# Swapping residues in a minibinder for an actinomycete decarboxylase

The target is 2-oxo-4-hydroxy-4-carboxy-5-ureidoimidazoline decarboxylase from Actinomycetes.

Target sequence: MPDTLTALDAFNARPPDEAERDLVACCACRAFAAKVAGLRPYRGLGELLAAADAAVRELEWSGVLEALSAHPRIGERAAGSGTEATWSRQEQSGAGDAPRAALAGGNRAYEQRFGHVYLVCATGLSGAELLAKLTSRLRNDEETERDIVRAELAAITRVRLRKLMGEDR

Starting binder sequence: MTKEEKEEFIEDVKGDLALFKHMIEQEPEEDEEYPVRFYLGDEDDDLENYLENRSYRKIKASKFEAVYKALEKLLDKLEQ

In silico complex, binder last:
Amino acid sequence: MPDTLTALDAFNARPPDEAERDLVACCACRAFAAKVAGLRPYRGLGELLAAADAAVRELEWSGVLEALSAHPRIGERAAGSGTEATWSRQEQSGAGDAPRAALAGGNRAYEQRFGHVYLVCATGLSGAELLAKLTSRLRNDEETERDIVRAELAAITRVRLRKLMGEDR
Amino acid sequence: MTKEEKEEFIEDVKGDLALFKHMIEQEPEEDEEYPVRFYLGDEDDDLENYLENRSYRKIKASKFEAVYKALEKLLDKLEQ
């Protein structure tokens, strides 16, 4: 029977501090981690994903910036052996096709304009698509770009929660 | 300027050059503005002056070719 103790059951049963550490690997913001851990137990992955999406959407901008500080630039390889670094490298696996120099220039232009890293959910995107999104987003006003950043952060968080729960290993 | 500072600047110029090449290839409308790093000056011989005069500004797509050519000249000078 494939219904042994699920990763979700284990997550629901974890001590709060351990659950929060798991969640920080999905979205590096303490307010996010505390909120989602505090709403346990979850009846299924769908309920967990919905709670996480809501929690990201509700973050003050300072919480979004906290999460962003843990993200490497697109085209830069995350160092280390930890869960977050491993997931970051996997998520950027398609970026090796991108013109490296153009992404470097684009990251600098984006950071100079907006004051934070260019955040994009890279899963399933080619380097050319990542660069095209970057240059398009450079033209956004700040309010529009903040909305997109929240959406991208939510998408990354969803991918990582699925990995935490064993779906995309 | 230190050797390390010059090498970083060369990499920055290469990145900017590549970005402008990409943007030109996207065939943007001529009046579209992009907020990108831009180099001021007359292609001065003094590299330190180039570093001090770099600025961020909005640049219309109609100017991309001119900026690209200026960056090429700067890179050639830096790598001599």

Every structure and every effect on binding here is computed rather than measured, and reflects how a predicted interface is judged.

## Trial 1

How would you describe the impact of G15Y on binding? Strongly negative, by prediction.

G15, in the binder's first helix, lightly brushes target A101, A102, G105 and R108. With tyrosine there, the binder cannot be placed reliably. Glycine has no side chain, so it probably permits a close approach that a ring obstructs. The starting design remains the template, the best design so far and the one each new swap is made on and compared with.

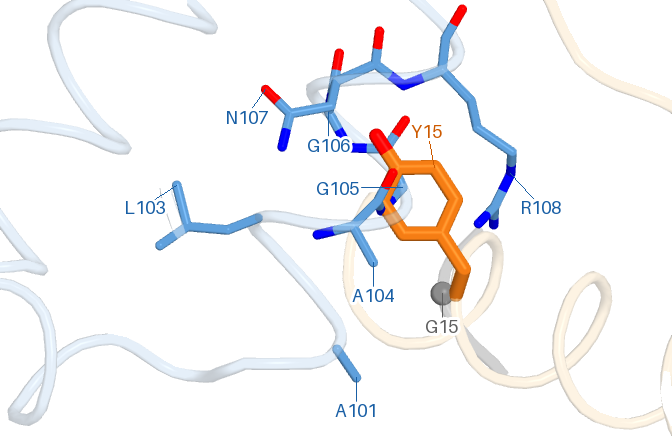
G15Y laid onto the earlier pose, with the old residue gray, the new one orange, and target residues including A101, G105 and R108 blue. Here and below, any dashes link polar atoms that lie close in one sampled model; a bond that most other predictions lack is treated as absent in the text.

## Trial 2

Would H22E together with E32S disrupt binding to the target? Yes, predicted binding suffers badly, and neither swap is kept.

Binder H22, in the first helix, rests against target L131, while binder E32, in a loop, lies along target R139 and forms a salt bridge with it. The variant has no dependable bound arrangement. Putting a charge beside a leucine could hurt, as could shortening the side chain that reaches the arginine, but this trial cannot separate the two.

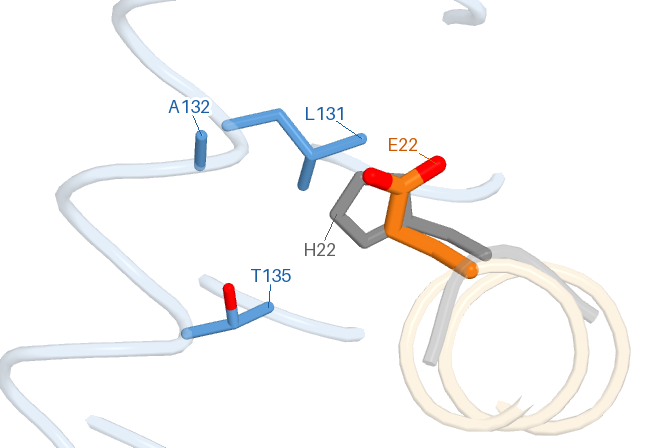
H22E beside target L131, A132 and T135.

## Trial 3

True or false: A70R strengthens binding to the target. False; predicted binding is essentially unchanged.

Neither alanine nor arginine at this site in the binder's second helix makes a lasting contact with the target. Binder Y56 loses its contact with target Q112 at no apparent cost. The template keeps A70.

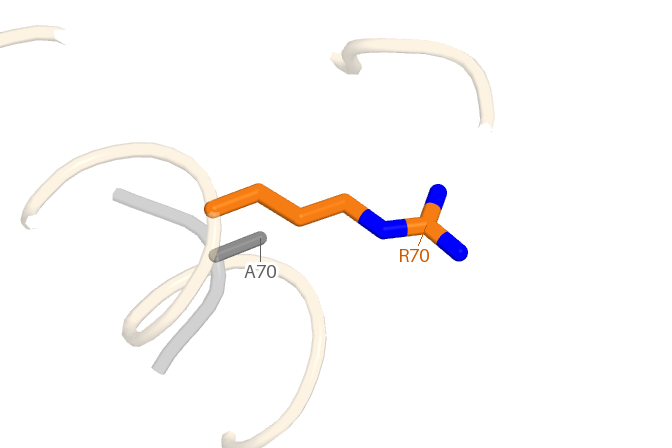
A70R, with no target residue close enough to draw.

## Trial 4

Say we engineer D16T into the binder. Gain, loss, or no real change in binding? A predicted loss, so D16 stays.

From the binder's first helix, D16 forms a salt bridge with target R108. With threonine, the binder's placement becomes uncertain. Threonine is neutral and branches near the backbone, so it may both remove a useful attraction and suit the helix poorly.

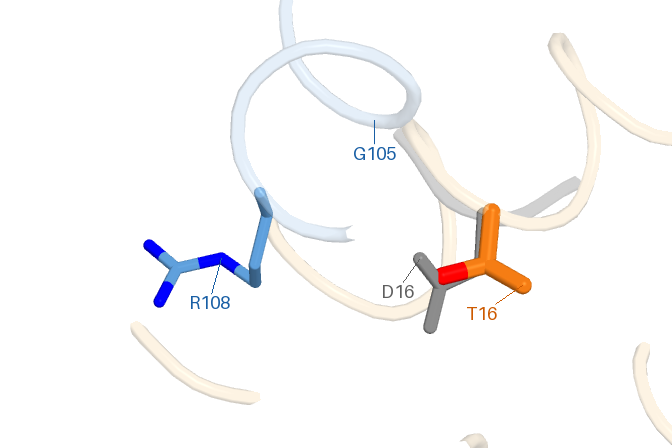
D16T near target G105 and R108.

## Trial 5

Does E8K weaken or strengthen the binder's association with the target? It is predicted to strengthen it, and K8 enters the template.

Position 8, in the binder's first helix, has no persistent target contact before or after the charge reversal. Elsewhere, binder Y50 gains a hydrogen bond to target R108, binder D12 loses its backbone hydrogen bond to that arginine, and binder Y56 parts from target Q112. These shifts do not clearly explain the gain.

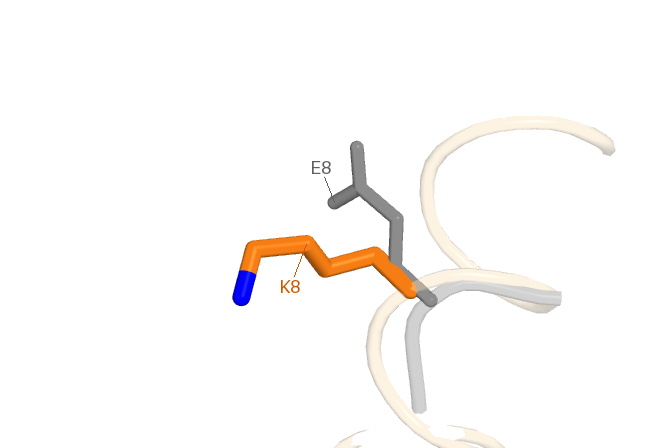
E8K, with no target residue within drawing range.

## Trial 6

Is the E32G variant predicted to be the better binder here? No, it is predicted to be far worse and is dropped.

The salt bridge from binder E32 to target R139 gives way to a glancing contact from glycine. At target R108, binder D12 recovers its backbone hydrogen bond while binder Y50 loses its hydrogen bond. Lost charge need not be the cause, since removing the whole side chain may also make the binder's loop too flexible.

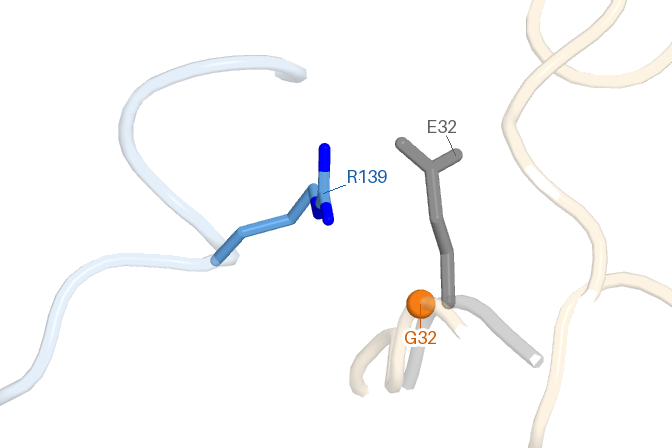
E32G next to target R139.

## Trial 7

How would you describe the impact of L19V on binding? Sharply negative, according to the prediction, so the template keeps L19.

This leucine in the binder's first helix lies over target G105 and G106, where the absence of side chains exposes the helical backbone. The valine variant finds no convincing position on the target. Valine is also hydrophobic, but it may be too short to cover the patch, and it favors helices less.

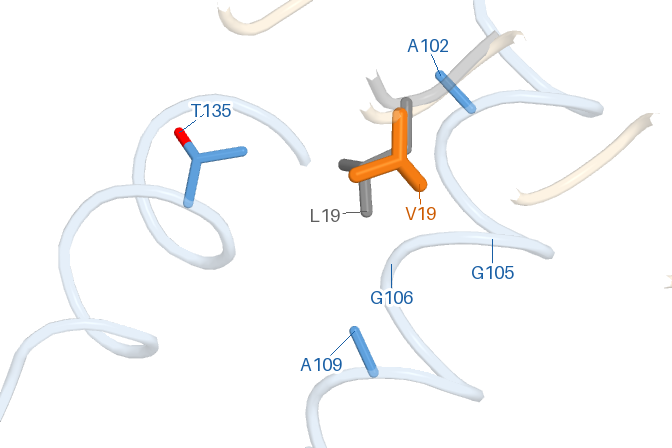
L19V laid onto the earlier pose, near target A102, G105, G106, A109 and T135.

## Trial 8

Would H22Y together with P35Y disrupt binding to the target? No, the pair enhances predicted binding, and both swaps join the template.

In the binder's first helix, H22 contacts target L131, whereas Y22 reaches T135 as well. In the binder's first strand, P35 sits against target R113 and L138. Its replacement, Y35, lies against target Q112 and R113 and makes a backbone-to-backbone hydrogen bond with L138. Tyrosine offers a broad ring and, unlike proline, a backbone NH, either of which may help here.

Elsewhere, binder D12 regains its backbone hydrogen bond to target R108, and binder E32 and Y56 settle against target R139 and A109, respectively. Binder L19, R37 and Y50 lose their respective links to target G105, Q112 and R108. Neither swap can be credited alone.

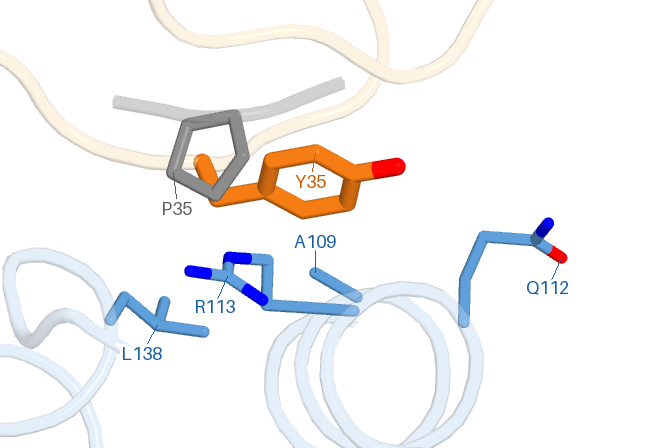
P35Y among target A109, Q112, R113 and L138.

## Trial 9

True or false: Y56K strengthens binding to the target. False; computed binding is about the same, and Y56 stays.

In the binder's second strand, Y56 leans on target A109 and Q112, while lysine holds no steady contact. Binder R37 takes over from binder Y35 against target Q112, and binder L19 regains target G105. These adjustments may compensate for the missing ring.

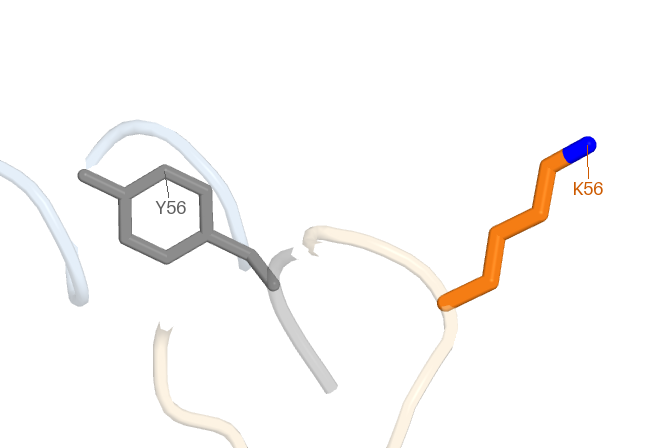
Y56K, with the old binder laid onto the new pose and no target residue near enough to draw.

## Trial 10

Say we engineer L51P into the binder. Gain, loss, or no real change in binding? A predicted gain, and P51 is carried into the template.

Neither residue at this binder loop position engages the target steadily. Elsewhere, binder L19, Y35 and R37 gain contacts with target G105, R139 and R108, respectively. Binder Y35 leaves target Q112, and binder Y56 leaves target A109. Proline restricts the backbone, so it may shape the loop in a way that seats other residues better.

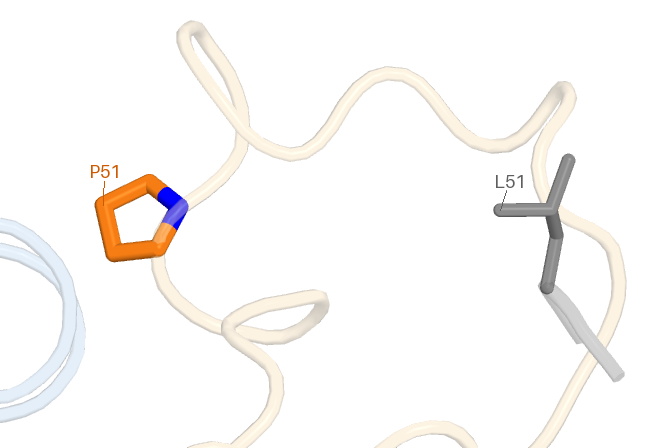
L51P, with the old binder laid onto the new pose and no target residue in drawing range.

## Trial 11

Does E65K weaken or strengthen the binder's association with the target? It does neither in the prediction, so E65 remains.

Position 65, in the binder's second helix, has no stable target contact with either charge, and no contacts change elsewhere. Its charge appears to matter little to the interface.

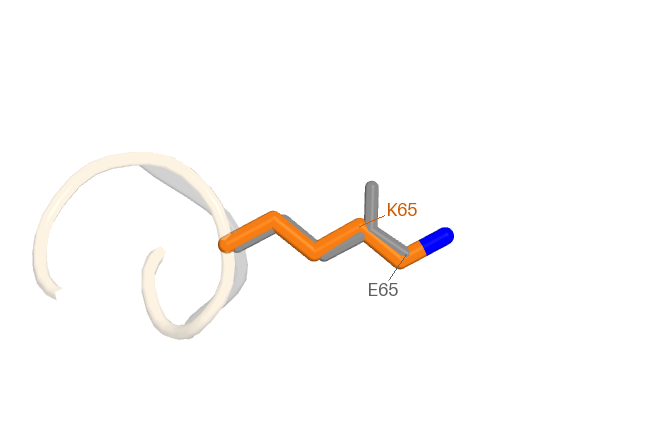
E65K, with no target residue close enough to show.

## Trial 12

Is the K63E variant predicted to be the better binder here? No, it is predicted to be comparable, and the template is unchanged.

This reverses a charge in the opposite direction on the same binder helix. Neither lysine nor glutamate keeps contact with the target, which probably accounts for the indifference.

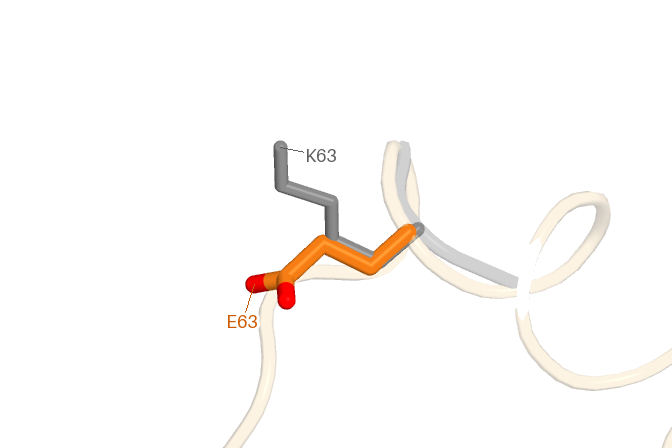
K63E, with no target residue near enough to appear.

## Trial 13

How would you describe the impact of Y56F on binding? Strongly negative, as modelled, so the swap is discarded.

In the current template, binder Y56 rests on target Q112 and R113. Phenylalanine, which lacks the hydroxyl, keeps only the Q112 contact. Binder R37 also comes away from target A109 and Q112, and binder S55 loses its backbone hydrogen bond to Q112.

Lysine is tolerated here on the earlier template of trial 9, so the hydroxyl cannot simply be called essential. The cost may come from the neighboring contacts: binder R37 gains target Q112 with lysine but loses it with phenylalanine.

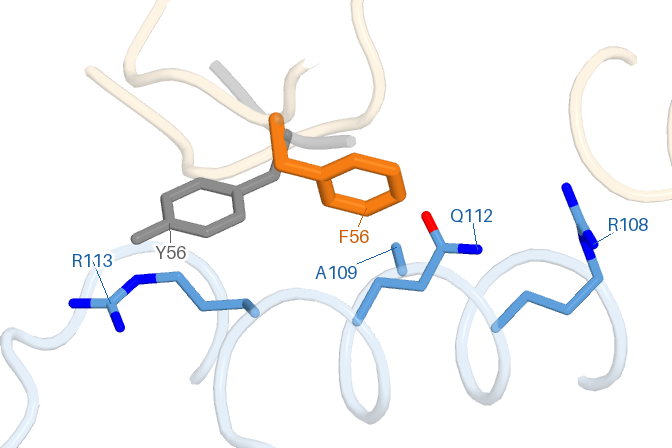
Y56F beside target R108, A109, Q112 and R113.

## Trial 14

Would E32Q disrupt binding to the target? No, predicted binding looks undisturbed, though with no gain the template keeps E32.

Binder E32 lies against target R139 and pairs with its charge, while neutral glutamine only grazes it. The salt bridge therefore seems dispensable in this template. Alongside E32G, this suggests that having a side chain of similar size matters more than the charge, perhaps to preserve the loop's shape.

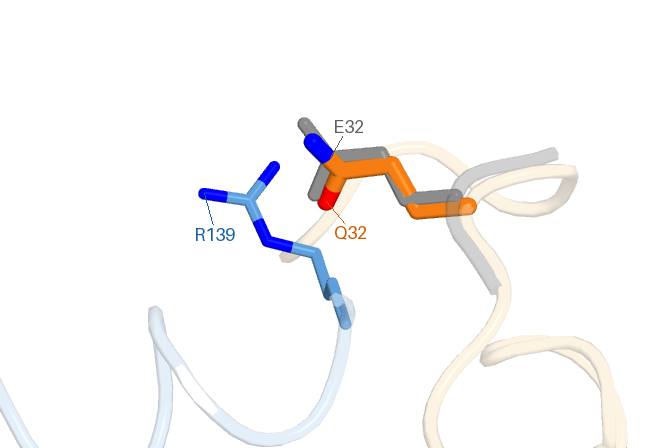
E32Q next to target R139.

## Trial 15

True or false: L19P strengthens binding to the target. False; predicted binding gets much weaker, and L19 stays.

Binder L19 covers target G105 and G106, but the proline variant cannot be positioned with confidence. Proline lacks leucine's reach and tends to break helices. As with valine, lost coverage, a disturbed helix or both could be responsible.

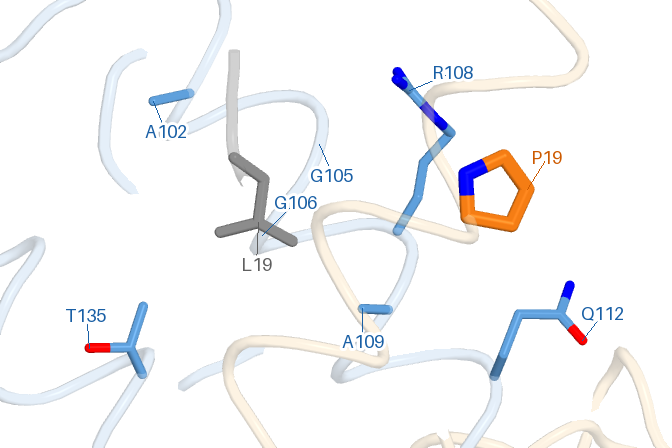
L19P laid onto the earlier pose, near target residues including G105, G106 and A109.

## Trial 16

Say we engineer G15H into the binder. Gain, loss, or no real change in binding? A large predicted loss, so G15 is retained.

Binder G15 just skims target A101, A102, G105 and R108, and with histidine no trustworthy complex emerges. Histidine and tyrosine differ chemically but fare alike, which points to a lack of room between the binder and target helices.

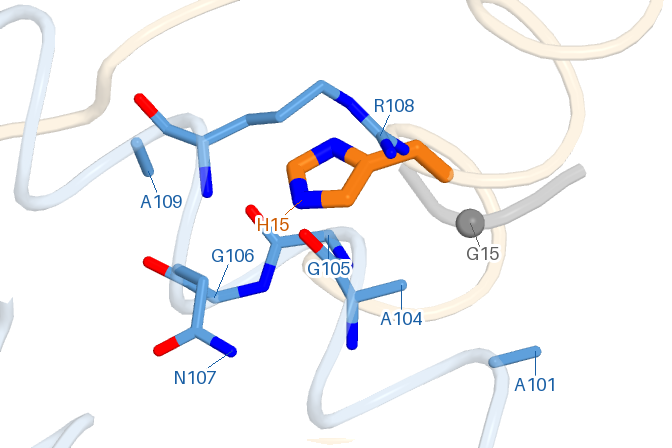
G15H laid onto the earlier pose, near target residues including A101, A104, G105 and R108.

## Trial 17

Does combining Y34L and Y35H weaken or strengthen the binder's association with the target? It is predicted to weaken it greatly, and neither swap is kept.

In the binder's first strand, Y34 lies against target R139, whereas leucine contacts target L138 instead. Binder H35 still touches target R113 and adds a hydrogen bond to it, but lacks tyrosine's contact with target R139 and its backbone bond with L138. Binder R37 also withdraws from target R108 and A109.

Aromatic rings pair well with the flat, charged end of arginine, so losing both tyrosine contacts with target R139 may outweigh the new hydrogen bond and the separation of like charges. The share of each swap is unknown.

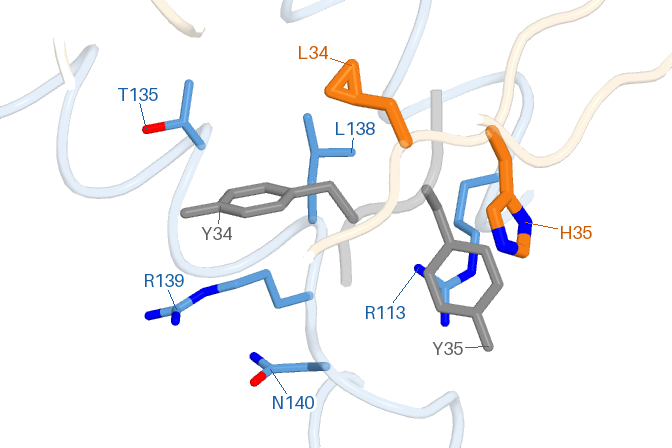
Y34L and Y35H among target R113, T135, L138, R139 and N140.

## What this target wants from a binder

The best design overall comes from trial 10. It carries E8K, H22Y, P35Y and L51P, has a confidently modelled interface, and is predicted to bind far better than the starting design.

Final binder sequence: MTKEEKEKFIEDVKGDLALFKYMIEQEPEEDEEYYVRFYLGDEDDDLENYPENRSYRKIKASKFEAVYKALEKLLDKLEQ

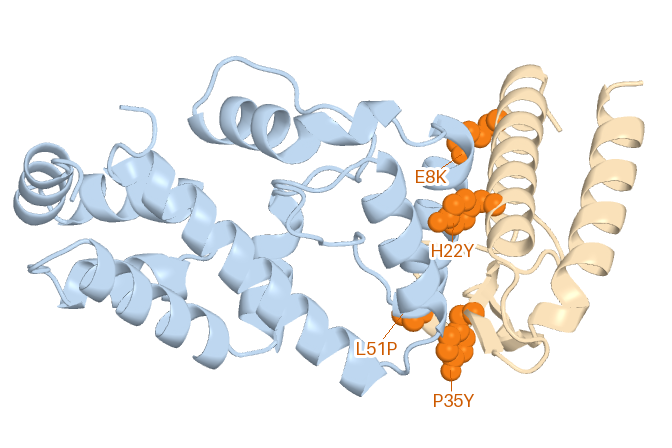
The whole final complex, with the target pale blue, the binder pale orange, and side chains that differ from the start as orange spheres.

The predictions favor a binder helix that fits closely over target G105 and G106, with glycine at binder position 15 and leucine at 19. Acidic binder residues D12 and D16 pair with target R108, and binder Y22 covers target L131 and T135.

They also favor tyrosines at binder positions 34 and 35, which together meet target R113, R139 and the backbone of L138, though positions 22, 34 and 35 are tested only in paired swaps. Binder position 32 accepts glutamate or glutamine. Binder Y56, along with R37 and S55, engages the surface around target Q112, although lysine at 56 is tolerated on an earlier template. Without steady target contacts of their own, binder K8 and P51 improve predicted binding, while the swaps tried in the second helix make little difference.

In the binder, the predictions argue against rings at 15, threonine at 16, valine or proline at 19, glycine at 32 and phenylalanine at 56, as well as the pairs H22E with E32S and Y34L with Y35H.